Designing an antibody Fv against DNA-damage-inducible protein I

The target is DNA-damage-inducible protein I from Enterobacterales.

Target sequence: MRVEILFSKQSKVSDSLFPILEHELRKKIIPDYPDMQFRIGFSSMNSIQVTGVKDETKHDHIMELIQNVWEDDAWLQTDEEGS

Starting heavy chain (HC) and light chain (LC), each numbered sequentially: VH: QITLKESGPTLVKPTQTLTLTCTFSGFPIHELYVYISWIRQPPGKALEWLASIFGPGITDNNPSLKSRLTVTKDTSKNQVVLTMTNMDPVDTATYYCARTLQDDDGVYAIDIWGQGTLVTVSS VL: DIQMTQSPSSLSTSVGDRVTITCRASQDISNYLAWYQQKPGKAPKLLIYAATSLQSGVASRFSGSGSGTDFTFTISSLQPEDVATYFCQQSYDLPFTFGQGTKLEIK

Structure prediction before any mutation:
């Protein structure tokens, strides 16, 4: 099971946000899916993928958990660390 | 049925700020992989991508427009707002908002376009 | 920026004819190419994505081919309702860029 979130290289997202975003995702997902792997990085285009999940009910649940973190902009607003 | 509709002024004077609103309906607010993009078409010319907003507020702007663009998202109103400063007659165009989705292989395409709104910039 | 060069700029042909339009990218864009139809006063409509994949609800007379830098859009048998401007768009890298369009008319 893998959650992959990639941001465009032209986006205004700093890579200092990636650990923060992964932390928020782990808080929501690991309780129900302890074997979940995460990849957060840059690419030519933005991308969100969930792979390695054949059960559609589980896939939809994972997507809903990601959506909850995605719509909560708290992780985006805390990008003041790393100086 | 998914729709996107642009609204805002159709005539602005040079140097004014343009504000356009894209209102979407029939669109699941929770759907991942969704860009909302602003694209314009000057009369008789090619389409030009302006900006996109992704996720909770991640924006990508066309660098040729030198930070004249701001895109914001208001999920409570199902709206995306484009602000473009220092308008000039060369910015006269039809402005579209559009939905861009990624397919199963990771290739993006603009699958739904708004009807467009013509904005004329003249004194 | 990736430039998209489209050819021809206009085309006039008969109902039932095979129509071919080409699009060339200034660099390798793999299969990150889409084709759109635009009728006067209307928003564009997606026909082909990922260079070759037909969008749902689009007639099977439309097809796309190519990869890398050279792409072709084909209408196998032109119908009267196909009178429009057609254009390509790359989604390989930002900024998204579009071809100038091909205006298709019937003789």
């Amino acid at each position: 099971m893998r959650v992959e979130i990639l941001f465009s290289k032209q986006s205004k997202v700093s890579d200092s946000l990636f650990p923060i975003l992964e932390h928020e995702l782990r808080k929501k997902i690991i309780p129900d899916y302890p074997d979940m792997q995460f990849r957060i990085g840059f690419s030519s285009m933005n991308s969100i993928q969930v792979t390695g999940v054949k059960d559609e009910t589980k896939h939809d649940h994972i997507m809903e958990l990601i959506q909850n973190v995605w719509e909560d902009d708290a992780w985006l607003q805390t990008d003041e660390e790393g100086s | 049925q998914i729709t996107l509709k642009e609204s805002g002024p159709t005539l602005v004077k040079p140097t004014q700020t343009l504000t356009l609103t894209c209102t979407f309906s029939g669109f699941p607010i929770h759907e991942l992989y969704v860009y909302i993009s602003w694209i314009r078409q000057p009369p008789g010319k090619a389409l030009e991508w302006l900006a996109s907003i992704f996720g909770p507020g991640i924006t990508d702007n066309n660098p040729s427009l030198k930070s004249r663009l701001t895109v914001t998202k208001d999920t409570s109103k199902n709206q995306v707002v484009l602000t473009m400063t220092n308008m000039d007659p060369v910015d006269t165009a039809t402005y579209y908002c559009a939905r861009t989705l990624q397919d199963d292989d990771g290739v993006y395409a603009i699958d739904i376009w708004g009807q467009g709104t013509l904005v004329t910039v003249s004194s | 920026d990736i430039q998209m060069t489209q050819s021809p700029s206009s085309l006039s042909t008969s109902v039932g004819d095979r129509v071919t339009i080409t699009c060339r990218a200034s660099q390798d864009i793999s299969n990150y190419l889409a084709w759109y139809q635009q009728k006067p006063g209307k928003a564009p409509k997606l026909l082909i994505y990922a260079a070759t994949s037909l969008q749902s609800g689009v007639a099977s007379r439309f097809s796309g081919s190519g990869s890398g830098t050279d792409f072709t859009f084909t209408i196998s048998s032109l119908q009267p309702e196909d009178v429009a401007t057609y254009f390509c768009q790359q989604s390989y890298d930002l900024p998204f860029t579009f071809g100038q369009g091909t205006k298709l008319e019937i003789k």

Every structure and binding outcome here comes from computation, not experiment.

Trial 1 makes HC H30R in CDR-H1, and predicted binding resembles that of the parent sequence, the best design so far. Arginine offers a longer, positively charged side chain, but neither version docks reliably enough to compare contacts. The change is not kept.

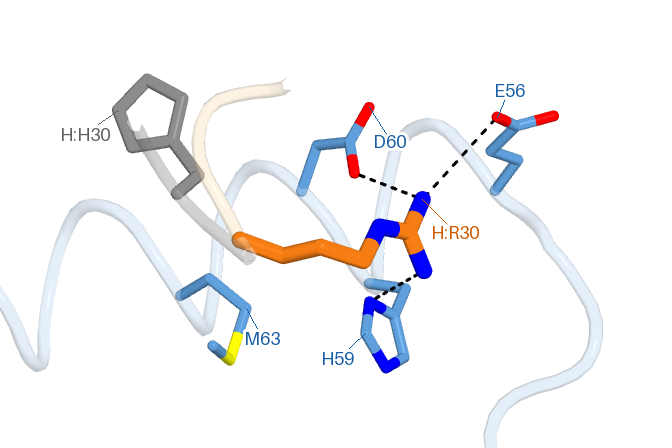
HC H30R with target Glu56, His59, Asp60 and Met63, showing the old side chain in gray, the new in orange and target residues in blue. The close-ups each come from a single predicted structure, whose polar contacts are dashed; a bond that most other predictions lack is treated as absent in the text.

In trial 2, the binder is altered by HC L32I and A109G, and its modelled grip loosens. One change moves a hydrophobic branch in CDR-H1 and the other removes a methyl group in CDR-H3. Without a dependable complex, the cause stays open. Both are dropped.

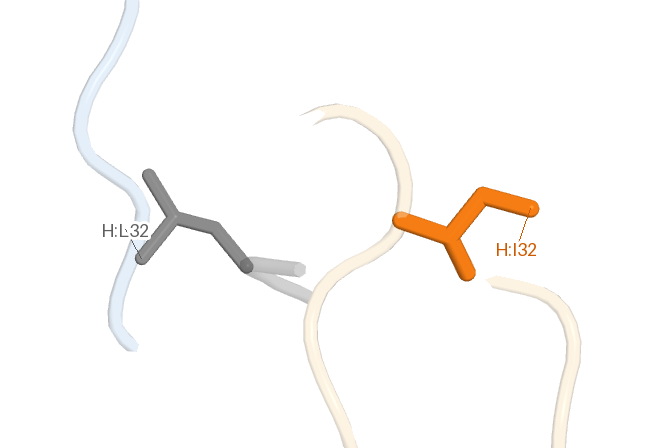
HC L32I, with no target residue close enough to draw.

Trial 3 combines HC I58L with LC Y92F, D93G and F96Y. Compared with the parent sequence, this binder shows a predicted loss of affinity. The changes reshape a CDR-H2 side chain and alter the polarity of CDR-L3, but the docking remains too uncertain to interpret. The starting design stays.

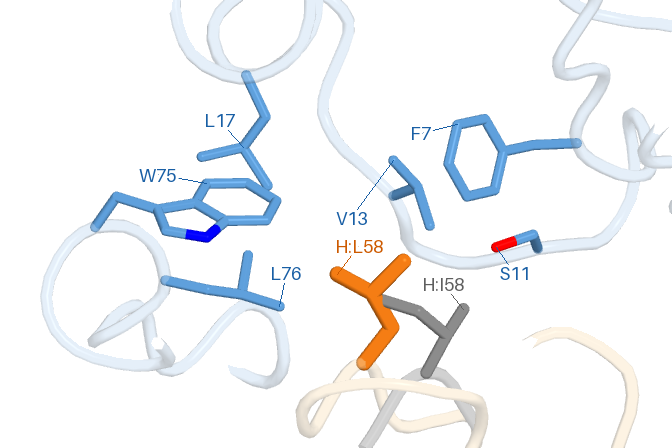
HC I58L with target Phe7, Val13, Trp75 and Leu76.

Carrying HC H30R, L32I, F54W and G55H in trial 4, the binder is expected to attach more firmly, and a credible complex appears. In CDR-H2, HC Trp54 lies against target Ile5, Phe7, Asn46, Ser47, Ile48 and Trp70, a partly hydrophobic surface that plausibly suits a broad indole ring. HC His55 hydrogen-bonds to the backbone of target Trp70 and rests against that residue, Asp73, Trp75 and Leu76.

In CDR-H1, HC Ile32 meets target Ile48 and Trp70, HC Arg30 forms a salt bridge with target Glu71, and both use their backbones to hydrogen-bond to target Gln67. Neither CDR-H1 change brought a gain in its earlier setting, which hints that CDR-H2 matters, though no single change is isolated. All four enter the parent sequence.

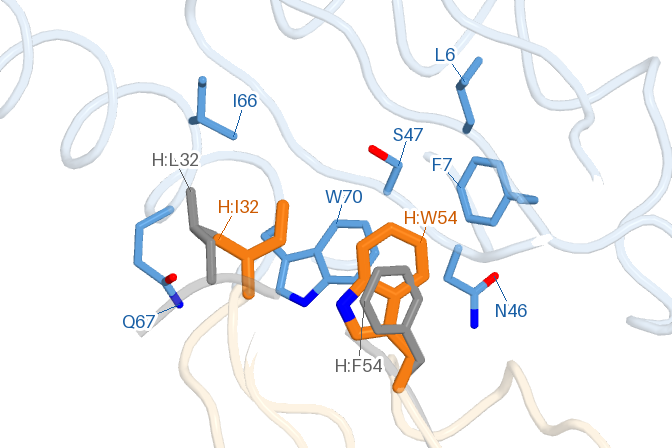
HC F54W and L32I with target Phe7, Asn46, Ser47, Gln67 and Trp70.

Trial 5 makes LC L94F, which I read as a predicted loss for binding. LC Leu94 sits against target Met45, with its backbone hydrogen-bonded to target Gln10. Phenylalanine preserves both contacts and also reaches target Ser8, so the contacts do not explain the loss. Leucine stays.

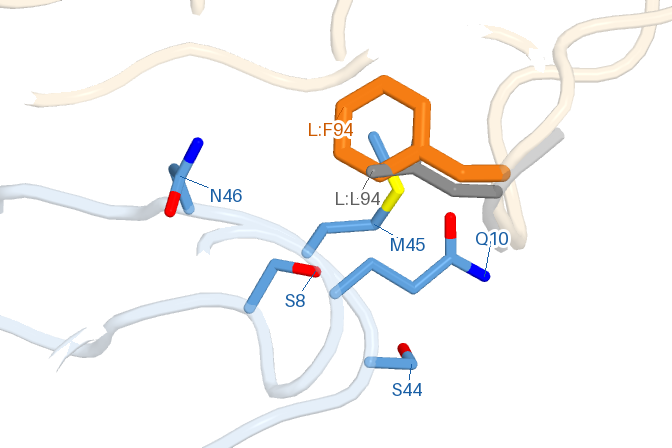
LC L94F with target Ser8, Gln10 and Met45.

Introducing HC D60Y in trial 6 sharply lowers predicted affinity. HC Asp60 hydrogen-bonds to target Ser8, Asn46 and the backbone of Ser11, whereas the tyrosine variant has no reliable placement. A compact carboxylate can accept several hydrogen bonds at once, and a bulky phenol probably cannot take its place in this polar cluster. Aspartate stays.

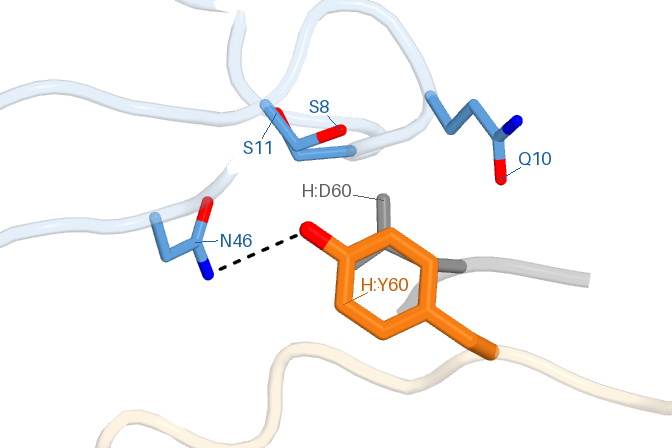
HC D60Y with target Ser8, Gln10, Ser11 and Asn46.

Trial 7 makes HC E31K, I32S, Y35N and D104L, and computed binding falls far behind that of the parent sequence. Lysine should relieve the repulsion between HC Glu31 and target Glu71, yet the variant no longer docks convincingly. Serine may forfeit the hydrophobic contacts of HC Ile32, and asparagine may be too short to keep the hydrogen bond from HC Tyr35 to target Asn46. HC Asp104 only grazes target Gln49 in the parent sequence. The effects cannot be separated, and all four changes are dropped.

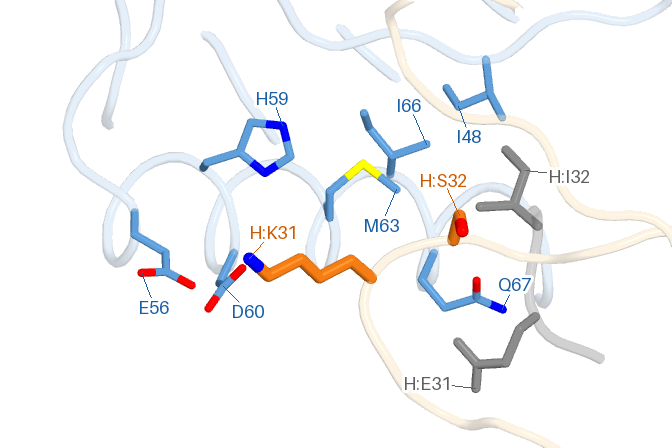
HC I32S and E31K with target Ile48, Met63, Ile66 and Gln67.

In trial 8, the binder receives HC Y35T, T59R and D60M with LC P95L. Its modelled grip loosens greatly, and its position becomes uncertain. HC Thr59 and LC Pro95 have only marginal contacts to lose, but HC Tyr35 and Asp60 both hydrogen-bond to target Asn46. Disrupting that network is a plausible cause, consistent with trial 6. Nothing is kept.

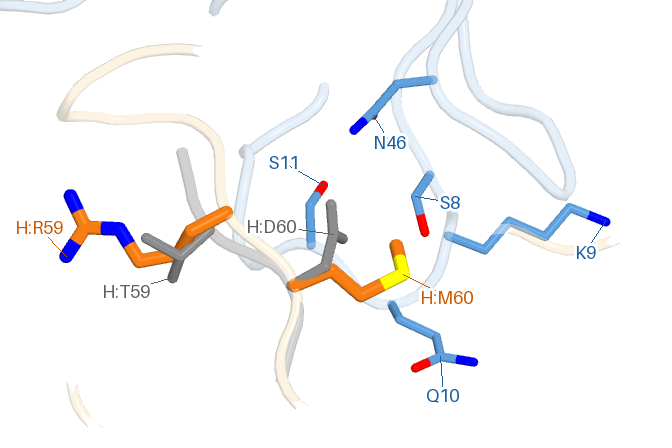
HC D60M and T59R with target Ser8, Gln10, Ser11 and Asn46.

Trial 9 pairs HC E31G with LC D93Y. Relative to the parent sequence, the variant loses predicted affinity. Glycine removes the negative charge near target Glu71, tyrosine lies against target Ser44 as the aspartate does, and HC Ile32 gains contact with target Met63. None of this explains the loss, although glycine might make its loop too flexible. The pair is dropped.

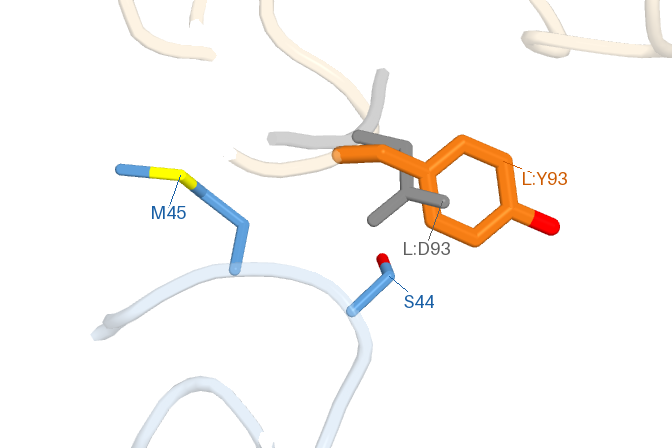
LC D93Y with target Ser44 and Met45.

Carrying HC Y35Q and LC Y92N in trial 10, the binder is expected to attach far more firmly. HC Gln35 retains the hydrogen bond to target Asn46 with less bulk. LC Asn92 only brushes target Ser44 and Met45, losing the tyrosine's backbone hydrogen bond to Ser44.

Elsewhere, HC Tyr33 and Gln102 settle against target Ile48 as HC Trp54 leaves it. HC His55 gains a hydrogen bond to target Trp70 but loses packing against Asp73, and HC Arg30 loses its salt bridge. Removing the rings may let the whole interface sit better, but neither change can be credited alone. Both join the parent sequence.

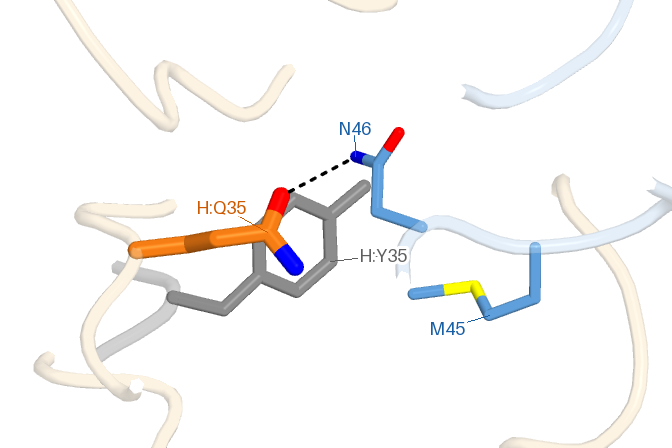
HC Y35Q with target Met45 and Asn46.

Trial 11 makes HC H55W and LC D93L, which I take as a large predicted loss for binding. HC His55 hydrogen-bonds to target Trp70 and Asp73 and also contacts Trp75 and Leu76, while tryptophan keeps only packing against Trp70. HC Gln35 also loses its bond to target Asn46. New contacts, including LC Leu93 against target Ser44, apparently fail to compensate. The small, polar imidazole probably fits this site better, and both changes are dropped.

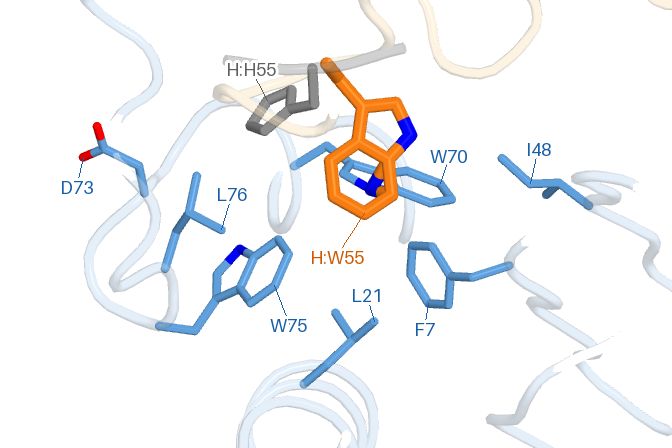
HC H55W with target Trp70, Asp73, Trp75 and Leu76.

Introducing HC R30H in trial 12 lowers predicted affinity. Locally this is surprising: arginine only skims target Gln67, whereas the restored histidine bonds to it through the backbone and contacts target Glu71. The cost may lie elsewhere, since HC Trp54 leaves target Ser47 and HC His55 loses a hydrogen bond to target Trp70 and its contact with Trp75. Arginine stays.

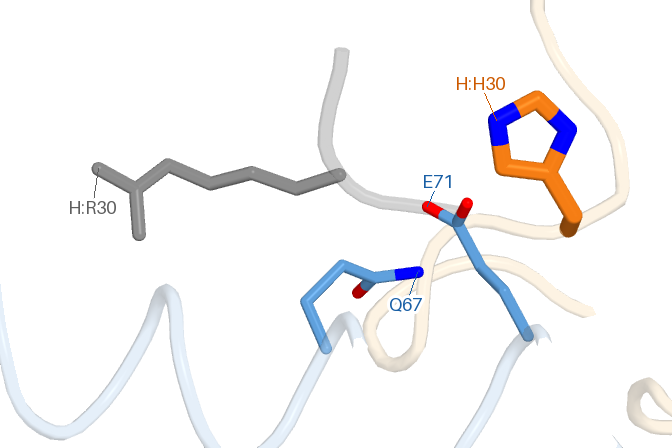
HC R30H with target Gln67 and Glu71.

Trial 13 makes LC N92D, and computed binding is about level with that of the parent sequence. Both residues make only glancing contact with target Ser44 and Met45, which may be why the added charge is tolerated. Asparagine stays.

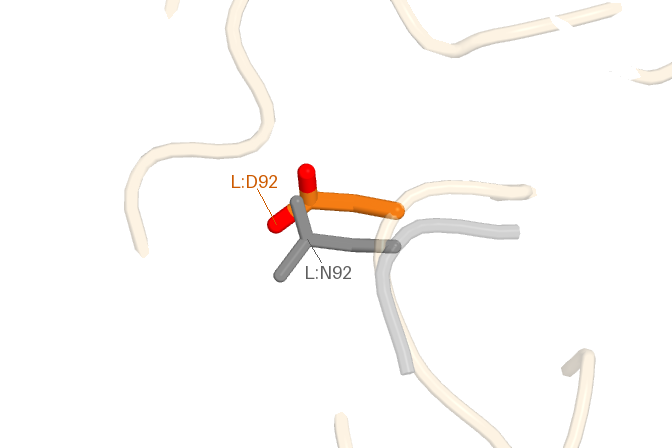
LC N92D, with no target residue close enough to draw.

In trial 14, the binder is altered by HC Q102M and LC D93S, and its modelled grip weakens greatly. HC Gln102 both lies against target Ile48 and hydrogen-bonds to its backbone. Methionine lacks the amide and contacts target Ser47 instead, while HC His55 loses a hydrogen bond to target Trp70. LC position 93 remains peripheral, so the HC change is the likelier cause, though it is not tested alone. Neither is kept.

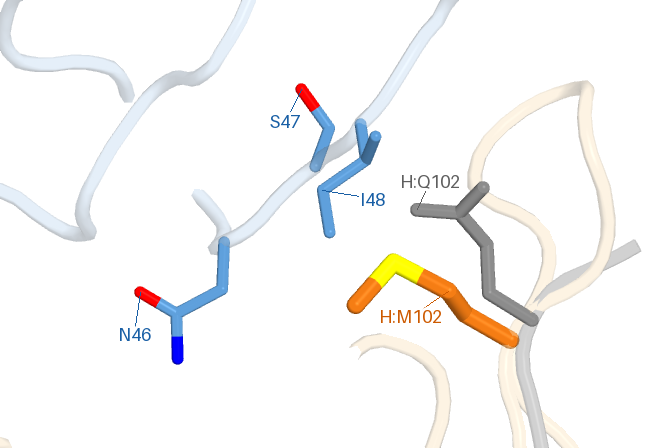
HC Q102M with target Asn46, Ser47 and Ile48.

Trial 15 combines HC R30Y, W54D, H55G and D60N. Against the parent sequence, this binder shows a large predicted loss of affinity and has no trustworthy docking. The changes put a charge where HC Trp54 meets target Ile5, Phe7 and Trp70, remove the HC His55 ring and neutralize HC Asp60. Any of these could contribute, and the whole set is dropped.

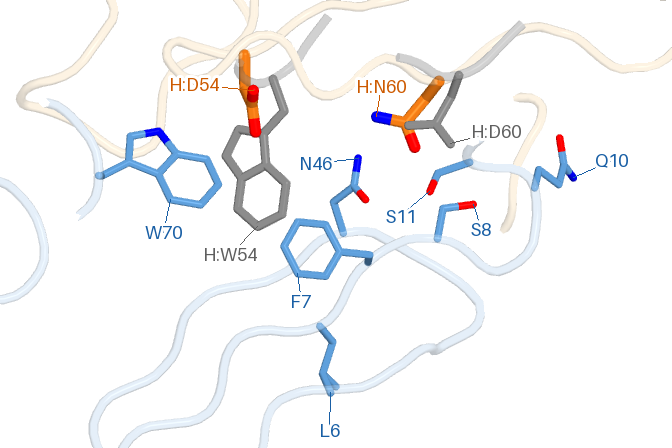
HC W54D and D60N with target Phe7, Ser8, Ser11, Asn46 and Trp70.

Carrying LC F96M in trial 16, the binder is expected to hold the target more firmly. Both side chains rest against target Met45, but the backbone of LC Asn92 now hydrogen-bonds to target Ser44. Flexible methionine may let CDR-L3 settle more closely than a rigid ring allows. The change enters the parent sequence.

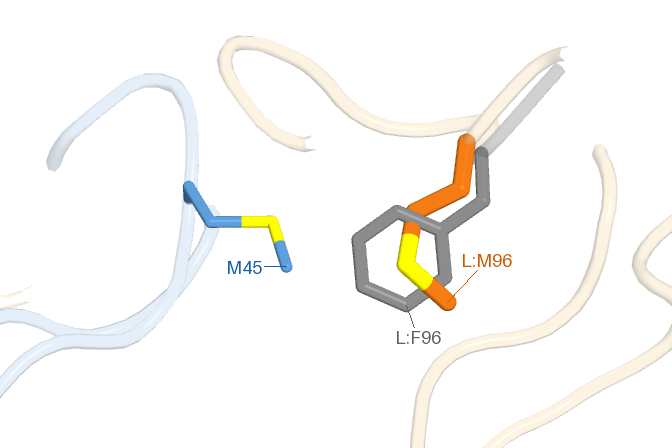
LC F96M with target Met45.

Trial 17 makes HC E31T, I32F, H55F and Y108D, which I read as a large predicted loss for binding. No dependable complex remains. Phenylalanine cannot supply the side-chain hydrogen bonds of HC His55 and may crowd target Ile48 and Trp70 at HC position 32. Aspartate also replaces the HC Tyr108 ring that contacts target Met45. Their separate effects are unknown, and none is kept.

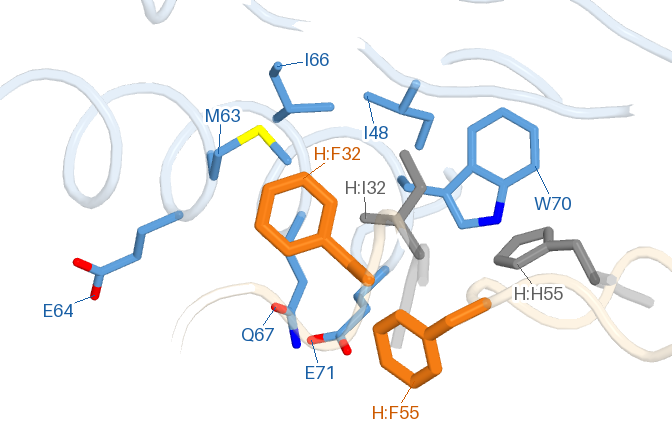
HC I32F and H55F with target Ile48, Met63, Gln67 and Trp70.

The best design overall comes from trial 16 and is predicted to bind far better than the start. It carries HC H30R, L32I, Y35Q, F54W and G55H with LC Y92N and F96M.

Final sequence: VH: QITLKESGPTLVKPTQTLTLTCTFSGFPIREIYVQISWIRQPPGKALEWLASIWHPGITDNNPSLKSRLTVTKDTSKNQVVLTMTNMDPVDTATYYCARTLQDDDGVYAIDIWGQGTLVTVSS VL: DIQMTQSPSSLSTSVGDRVTITCRASQDISNYLAWYQQKPGKAPKLLIYAATSLQSGVASRFSGSGSGTDFTFTISSLQPEDVATYFCQQSNDLPMTFGQGTKLEIK

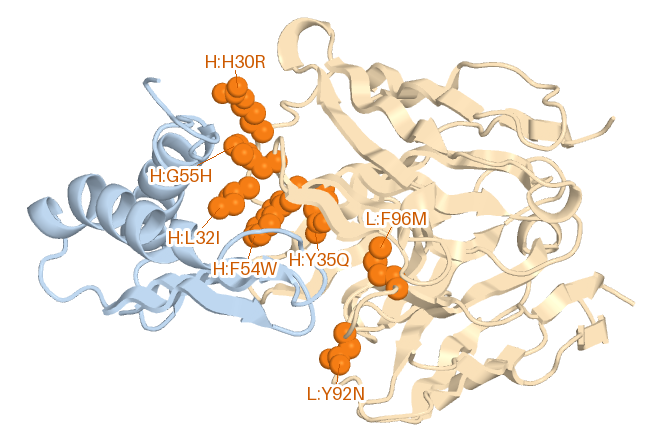
The final complex, with the target in pale blue, the binder in pale orange and side chains that differ from the start as orange spheres.

The predictions favor hydrophobic cover for target Phe7, Ile48 and Trp70, shared among HC Trp54, Ile32, Tyr33 and Ile58. Around target Met45, which HC Tyr108 also contacts, they prefer leucine at LC 94 and methionine at LC 96 to phenylalanine at either position.

They also favor well-placed polar groups: HC Asp60 for target Ser8 and Asn46, HC Gln35 for target Asn46, HC His55 for target Trp70 and Asp73, and HC Gln102 for the backbone of target Ile48. Arginine suits HC 30, which ends up near target Glu71 and Asp73, while LC 92 accepts a small amide or acid. The models argue against replacing HC Asp60 with a bulky ring and, less directly because those changes come in groups, against a charge at HC 54, larger aromatics at HC 55 and loss of the amide at HC 102.